A greasy protein surface with a few charges at its edge sets a binder two chemical tasks at once. It must bury enough nonpolar side chain to cover the grease, and it must answer the charges and exposed backbone groups with suitable partners. The surface here belongs to a glyoxalase/bleomycin resistance/extradiol dioxygenase family protein from Chryseomicrobium. The binder is a nanobody, a single antibody domain that reaches its target mainly through three loops, CDR1, CDR2 and CDR3. Everything said here about structure and binding is computed, and none of it has been measured.

Target: MISKLGEVMVYVRDQDEAIRFWRDDMEFVILQDYRDGEMRWVQIAPTADAETTVILHDRAFVEKNSPDINFGTPSLLFFTPDLDALYEKLQAKGVTLGEKVQMGESKFFNFADREDNYFAIMETE

Starting nanobody: EVQLVESGGGLVQAGESLRLSCAASGSIADFFSVGWYRQPPGKQREGVAAIMIGDRKLYAESVKGRFAISKANAKNTVYLQMNSLRPEDTAVYYCKVDWKPDTYWGQGTQVTVSS

Predicted complex (target, then binder):
């Protein structure tokens, strides 16, 4: 019996820049910054008690050791209770943002990390 | 620079259908959102339908079940199928694409629905 989706892998070219983006711009927390030999495994989440976490993996290391896996950015959708406030905050930080979209009661926008990987944020209802 | 050209507008009677097309001059495979917007006479522009990253489709409540957004990447074209048209659907319809990091709008196509 599967109990939860635990971790989603995001393969990045520069883990330190990715940490700065997710921690400082997106205000995610760093749960672990773990090293095992040449491998560095960085676990992030929106909150410390989040059930699902994102793992920032070094793409070059993983590609060398497991060249056949899919390194593409997963299509992640995040949620926020206040999309307009978040948009203003991210805009002030210089995050790359698409325009806000409102379709009926649904509101969303897209954003990019520092490596041009794109994600979406939708307002919770 | 991406250019967007809408077509397929016109005058129709209530209950009829139209299909709008938005042809892009560049590849739309890498866009992170595409949408149709409309501006009714004397009103502000409003969202009609969008395709988000991951191909999730969103619709304004007033068009759910009647309109369908789609895209054909091989043709660099976004579509809006509009069924069961009503007089209140009368507007200039615009397509929009968000394409790293820029946003592009079409010039608009008029849709007029008479009763």
């Amino acid at each position: 019996m599967i109990s939860k989706l635990g971790e989603v892998m995001v393969y990045v070219r520069d883990q330190d820049e990715a940490i700065r983006f997710w921690r400082d711009d997106m205000e995610f927390v760093i749960l672990q910054d773990y090293r095992d030999g040449e491998m560095r495994w960085v676990q992030i989440a929106p909150t410390a008690d989040a059930e699902t976490t994102v793992i920032l993996h070094d793409r070059a290391f993983v590609e060398k050791n497991s060249p056949d896996i899919n390194f593409g950015t997963p299509s992640l959708l995040f949620f926020t209770p206040d999309l307009d406030a978040l948009y203003e905050k991210l805009q002030a930080k210089g995050v790359t943002l698409g325009e806000k979209v409102q379709m009926g009661e649904s509101k969303f926008f897209n954003f990019a990390d520092r490596e041009d990987n794109y994600f979406a944020i939708m307002e919770t209802e | 620079e991406v250019q967007l050209v809408e077509s397929g507008g016109g005058l129709v009677q209530a209950g009829e259908s139209l299909r709008l097309s938005c042809a892009a001059s560049g590849s739309i495979a890498d866009f992170f959102s595409v949408g149709w917007y409309r501006q009714p006479p004397g009103k502000q522009r409003e969202g009609v339908a969008a395709i988000m990253i991951g191909d999730r489709k969103l619709y304004a409540e007033s068009v759910k079940g009647r309109f369908a957004i789609s895209k054909a990447n091989a043709k660099n074209t976004v579509y809006l199928q509009m069924n069961s048209l009503r007089p209140e659907d009368t507007a200039v319809y615009y397509c929009k694409v968000d394409w790293k990091p820029d946003t592009y709008w079409g010039q608009g196509t008029q849709v007029t629905v008479s009763s």

Numbering runs sequentially along each chain, so it does not follow antibody numbering schemes. The target site is largely β-strand. V101, M103, F108, Y118, A120 and M122 provide nonpolar or aromatic surface, while E99 and D116 provide negative charge. In the starting model, the binder's F32 in CDR1 lies against N110 and Y118, its L58 in CDR2 covers M103, S106, F108 and M122, and its K96 in CDR3 forms a salt bridge with E99. Each variant below is compared with the parent, the best design so far.

## Variant 1: D98→A

D98 sits in CDR3 and has no steady contact with the target in the starting model. The mutation swaps its negative charge for a small methyl group. Predicted binding is unchanged, so the parent keeps D98. A98 makes no steady contact either. The binder's F32 does move, from the target's Y118 to F108, F109 and A120, but that shift brings no predicted gain here.

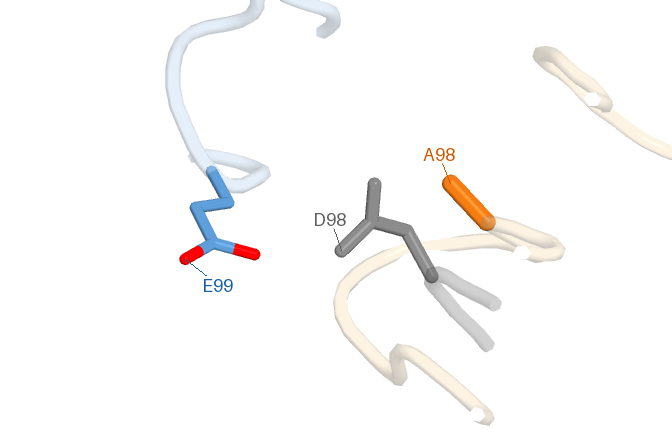
D98→A in close-up, with the old side chain in gray, the new one in orange and the target's E99 in blue. In every panel, a dashed line is a polar contact in that particular model; the text goes by what most predictions agree on, which may be fewer bonds.

## Variant 2: Y59→D

Y59, in CDR2, makes only marginal contact with the target's M103. Aspartate is smaller, and it is charged where tyrosine is aromatic. The model tolerates the change, with predicted binding about the same, and Y59 stays in the parent. D59 is just as marginal against M103. A residue this peripheral probably has little to lose.

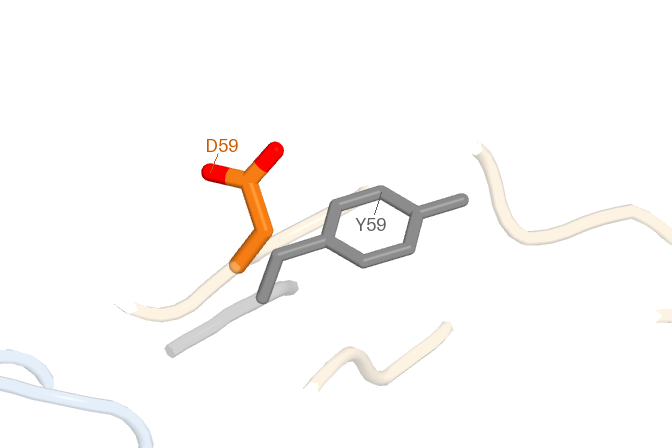
Y59→D in close-up, where no target residue is close enough to be drawn.

## Variant 3: P101→A

P101 is near the tip of CDR3, lightly touching the target's T96, L97 and Y118. Alanine is smaller and lacks proline's rigid ring. Predicted binding is greatly improved, and A101 is carried forward into the parent. The backbone of A101 now hydrogen-bonds to Y118, and the binder's F32 turns from Y118 towards F108, F109 and A120. The likely reason is that alanine leaves the loop freer to settle than proline does. The move of F32 seems insufficient by itself, since D98→A produced the same shift without a gain.

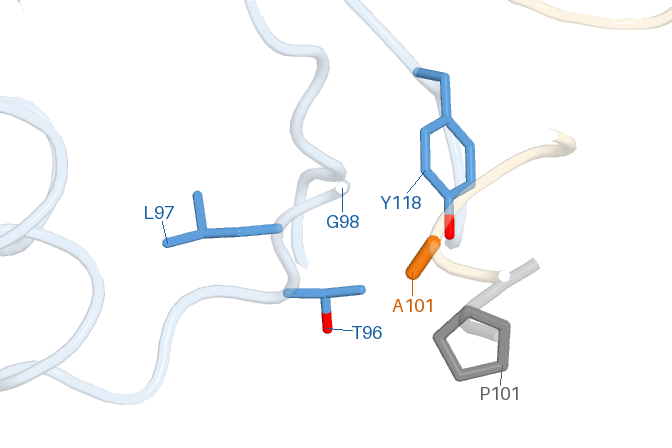
P101→A in close-up, with the target's T96, L97, G98 and Y118.

## Variant 4: F32→R

In the new parent, F32 of CDR1 rests against the target's F108, F109, N110 and A120. Arginine is also long, but it carries a positive charge in place of an aromatic ring. The variant is less likely to bind, by the model, and F32 is kept. R32 contacts Y118 and gives up the other four residues, and the backbone hydrogen bond between the binder's K100 and the target's N110 disappears. A charged side chain is probably a poor replacement for an aromatic one on this mostly nonpolar patch.

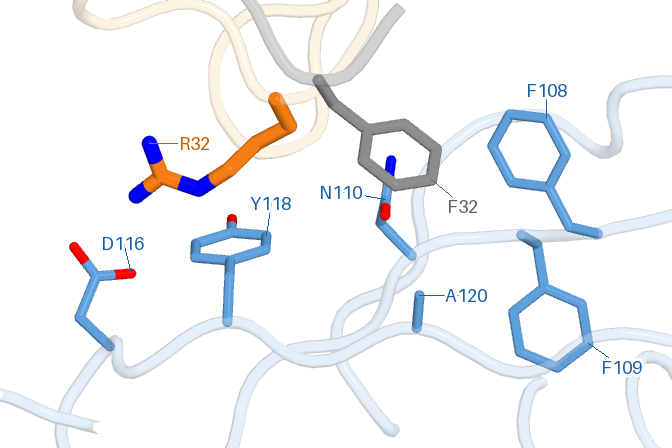
F32→R in close-up, with the target's F108, F109, N110, D116, Y118 and A120.

## Variant 5: D98→Q

D98 comes up again, now in the parent with A101. Here its negative charge lies close to the target's E99, which is also negative. Glutamine is neutral, longer and able to hydrogen-bond. The mutation is predicted to be advantageous, and Q98 joins the parent. Its side chain hydrogen-bonds to the backbone of E99. A plausible reading is that a repulsive pairing gives way to an attractive one. Losing the charge may not be enough, as D98→A changed nothing, though that variant was built on the earlier parent.

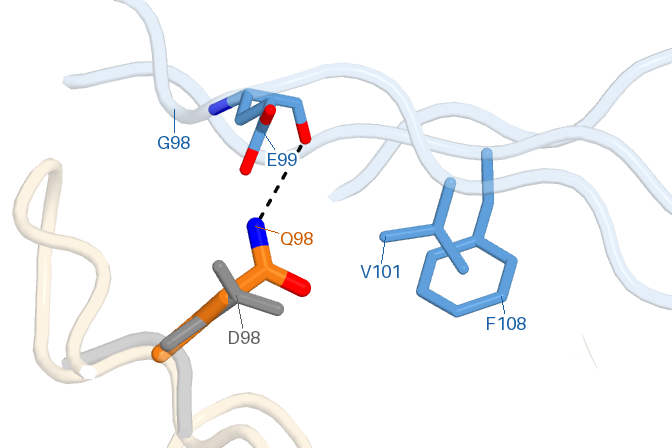
D98→Q in close-up, with the target's G98, E99, V101 and F108.

## Variant 6: T103→S

T103, towards the end of CDR3, hydrogen-bonds to the target's E99. Serine keeps the hydroxyl and drops a methyl group. Predicted binding holds level, and the parent retains T103. S103 makes the same hydrogen bond, so the missing methyl seems to matter little.

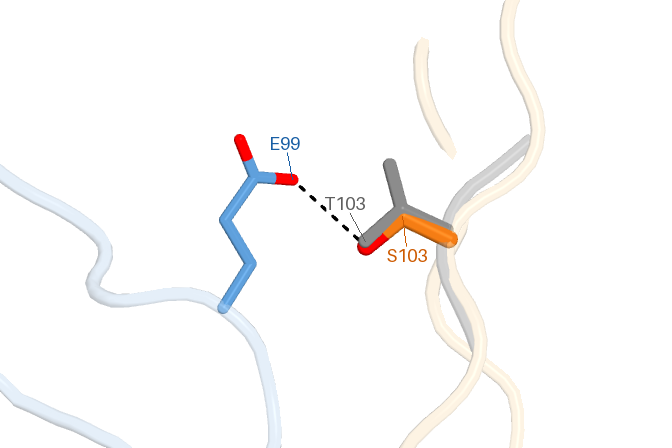
T103→S in close-up, with the target's E99.

## Variant 7: F32→G

This mutation removes the whole side chain of F32, which covers the target's F108, F109, N110 and A120. The result is reduced predicted binding, and F32 remains. G32 only grazes N110, and the backbone hydrogen bond from K100 to N110 is lost, as it was with arginine. Glycine has no side chain to cover the nonpolar surface, which probably accounts for much of the drop.

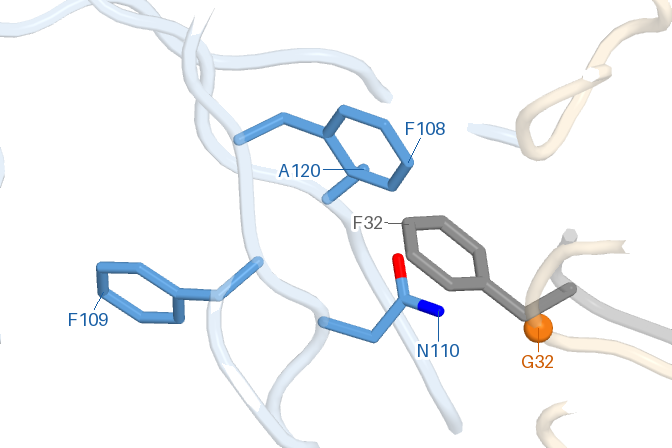
F32→G in close-up, with the target's F108, F109, N110 and A120.

## Variant 8: S33→Q

S33, next to F32 in CDR1, makes slight contact with the target's F108. Glutamine extends the side chain and keeps it polar. By the model this variant is less likely to bind, so S33 stays. Q33 does lie against F108, but Q98 loses its hydrogen bond to the backbone of E99. A polar amide is probably a weak match for an aromatic ring.

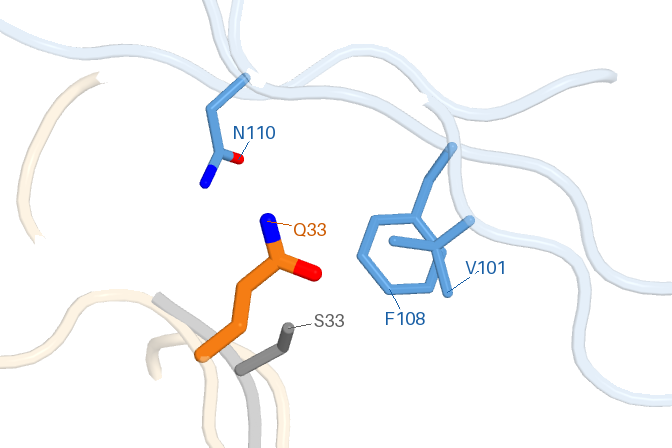
S33→Q in close-up, with the target's V101, F108 and N110.

## Variant 9: A101→M

A101 touches the target's Y118 and hydrogen-bonds to it through its backbone. Methionine is nonpolar too, but much larger. The mutation is predicted to be severely damaging, and the parent keeps A101. M101 reaches T96, L97, G98, N110, F111, A112 and Y118, yet its backbone hydrogen bond is gone, and F32 swings back to Y118, away from F108, F109 and N110. The side chain is probably too big for this spot, and its many new contacts do not make up for what is displaced.

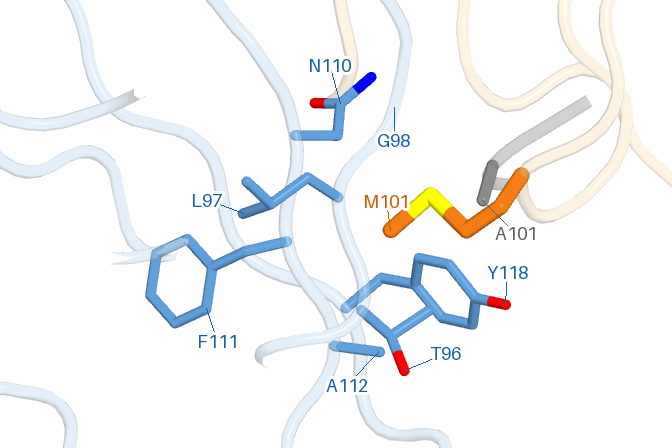
A101→M in close-up, with the target's T96, L97, G98, N110, F111, A112 and Y118.

## Variant 10: A50→L

A50 opens CDR2 and sits against the target's M103. Leucine offers more nonpolar surface. Predicted binding is unchanged, and A50 stays in place. L50 touches both M103 and F108, while Q98 trades its hydrogen bond to the backbone of E99 for one to N110. The added contact and the altered hydrogen bond may offset each other.

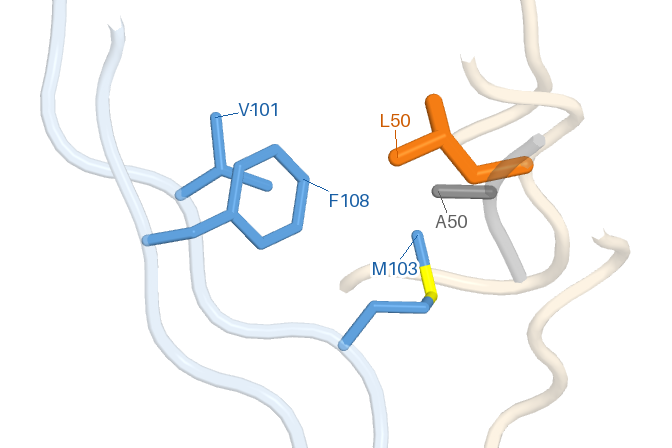
A50→L in close-up, with the target's V101, M103 and F108.

## Variant 11: S33→L

Position 33 still holds serine, with its slight contact to the target's F108. Leucine is close to glutamine in size but nonpolar. Predicted binding is improved, and L33 enters the parent. It lies against V101 and F108, although the binder's R56 loses its contact with M122. Since glutamine also reaches F108 and fares worse, nonpolar character is the likely advantage.

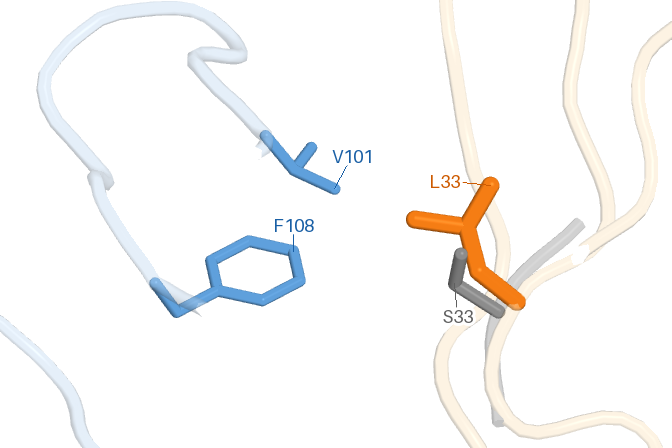
S33→L in close-up, with the target's V101 and F108.

## Variant 12: Y59→R

Y59 remains at the margin, lightly touching the target's M103 and G104. Arginine brings a positive charge. The swap is predicted to be tolerated, with no real change, and the parent keeps Y59. R59 has the same faint contacts, in line with the earlier aspartate result.

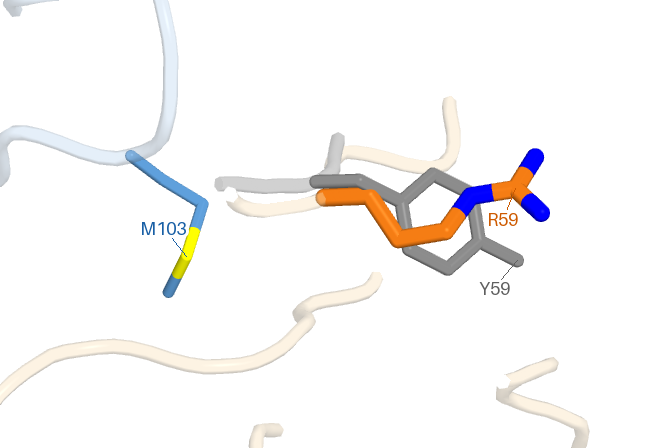
Y59→R in close-up, with the target's M103.

## Variant 13: T103→S

The same mutation is now tried on the parent with L33, where T103 makes only light contact with the target's E99. Predicted binding is again about the same, and T103 stays. S103 hydrogen-bonds to E99, but Q98 switches its hydrogen bond from the backbone of E99 to N110, F32 leaves F109, and M52 leaves M122. Gains and losses may balance.

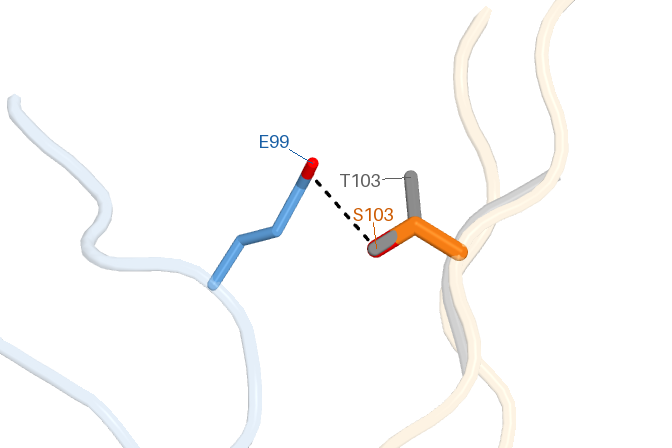
T103→S in close-up on the later parent, with the target's E99.

## Variant 14: K57→T

K57, in CDR2, has no steady contact with the target. Threonine is shorter and uncharged. The model sees no meaningful difference, and K57 is retained. T57 makes no steady contact either, which fits a position outside the interface.

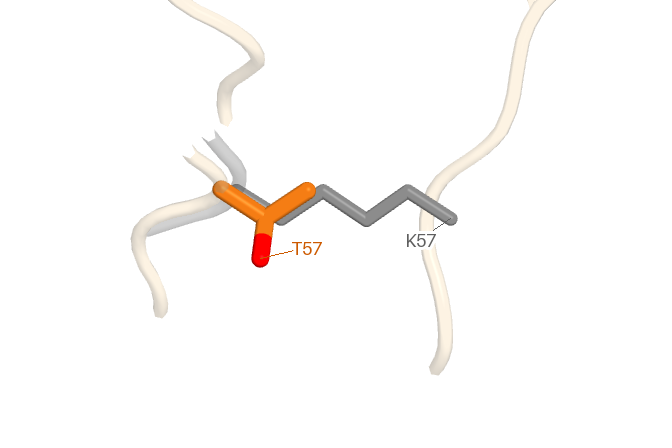
K57→T in close-up, where no target residue is close enough to be drawn.

## Variant 15: W99→Y

W99 belongs to CDR3 but has no steady target contact. Tyrosine is a smaller aromatic residue. Predicted binding stays level, and W99 is kept. Y99 also stays clear of the target, so a CDR3 residue need not be a contact residue.

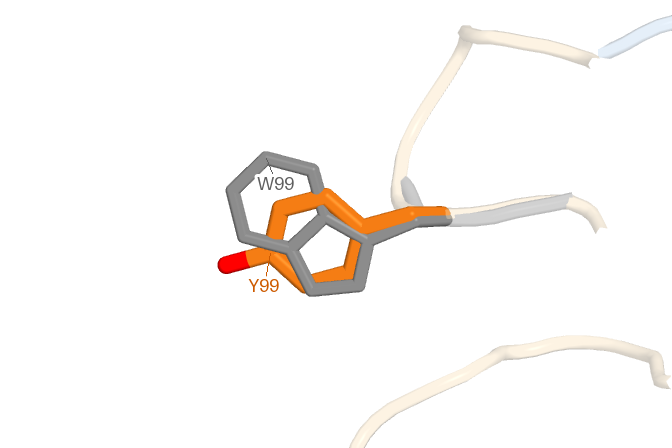
W99→Y in close-up, where no target residue is close enough to be drawn.

## Variant 16: L58→R

L58, in CDR2, covers the target's M103, S106 and F108. Arginine replaces a compact nonpolar side chain with a long charged one. The mutation is predicted to be neutral, and L58 remains. R58 keeps contact with M103 and S106 and adds a hydrogen bond to S106, but gives up F108. The new polar contact may compensate for the lost nonpolar one.

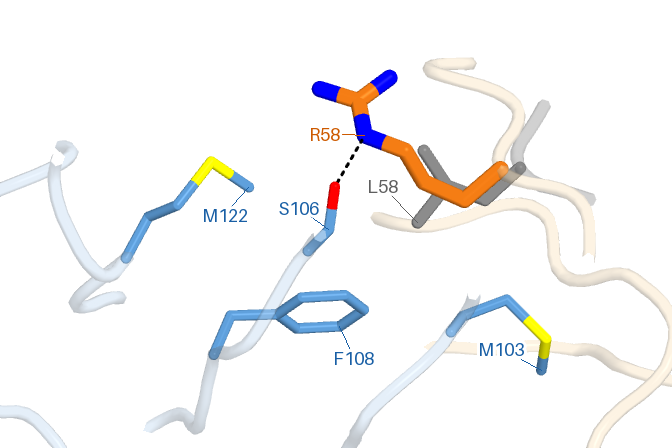
L58→R in close-up, with the target's M103, S106, F108 and M122.

## The best design

The best design is the parent left after the last variant. It carries three mutations, P101→A, D98→Q and S33→L, and its predicted binding is far better than that of the starting nanobody.

Best design: EVQLVESGGGLVQAGESLRLSCAASGSIADFFLVGWYRQPPGKQREGVAAIMIGDRKLYAESVKGRFAISKANAKNTVYLQMNSLRPEDTAVYYCKVQWKADTYWGQGTQVTVSS

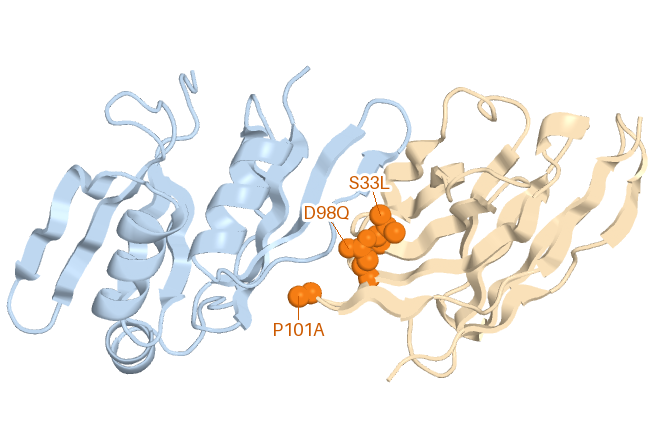
The whole complex, with the target in pale blue, the binder in pale orange, and the side chains that differ from the starting design as orange spheres.

## What this target wants from a binder

The predictions favor nonpolar side chains in CDR1, facing the target's strands. Position 32 wants a large aromatic residue over F108, F109, N110 and A120, since both arginine and glycine reduce predicted binding. Position 33 favors leucine against V101 and F108, and glutamine of similar size does not substitute.

In CDR3, position 101 wants a small residue beside Y118. Alanine is preferred to rigid proline and to bulky methionine, so contact count alone is a poor guide. Near E99, the model favors a neutral side chain that can hydrogen-bond, as Q98 does, over a negative charge. How much comes from losing the charge stays uncertain, because alanine and glutamine were tested on different parents. K96 and K100, which form salt bridges with E99 and D116, look well matched in charge, but neither was varied.

Other positions are more permissive. Position 58 accepts leucine or arginine, 50 accepts alanine or leucine, and 103 accepts threonine or serine. The changes tried at 57, 59 and 99, at or beyond the edge of the interface, make no predicted difference. What to avoid is a polar or missing side chain over the nonpolar patch, bulk at position 101, and negative charge beside E99.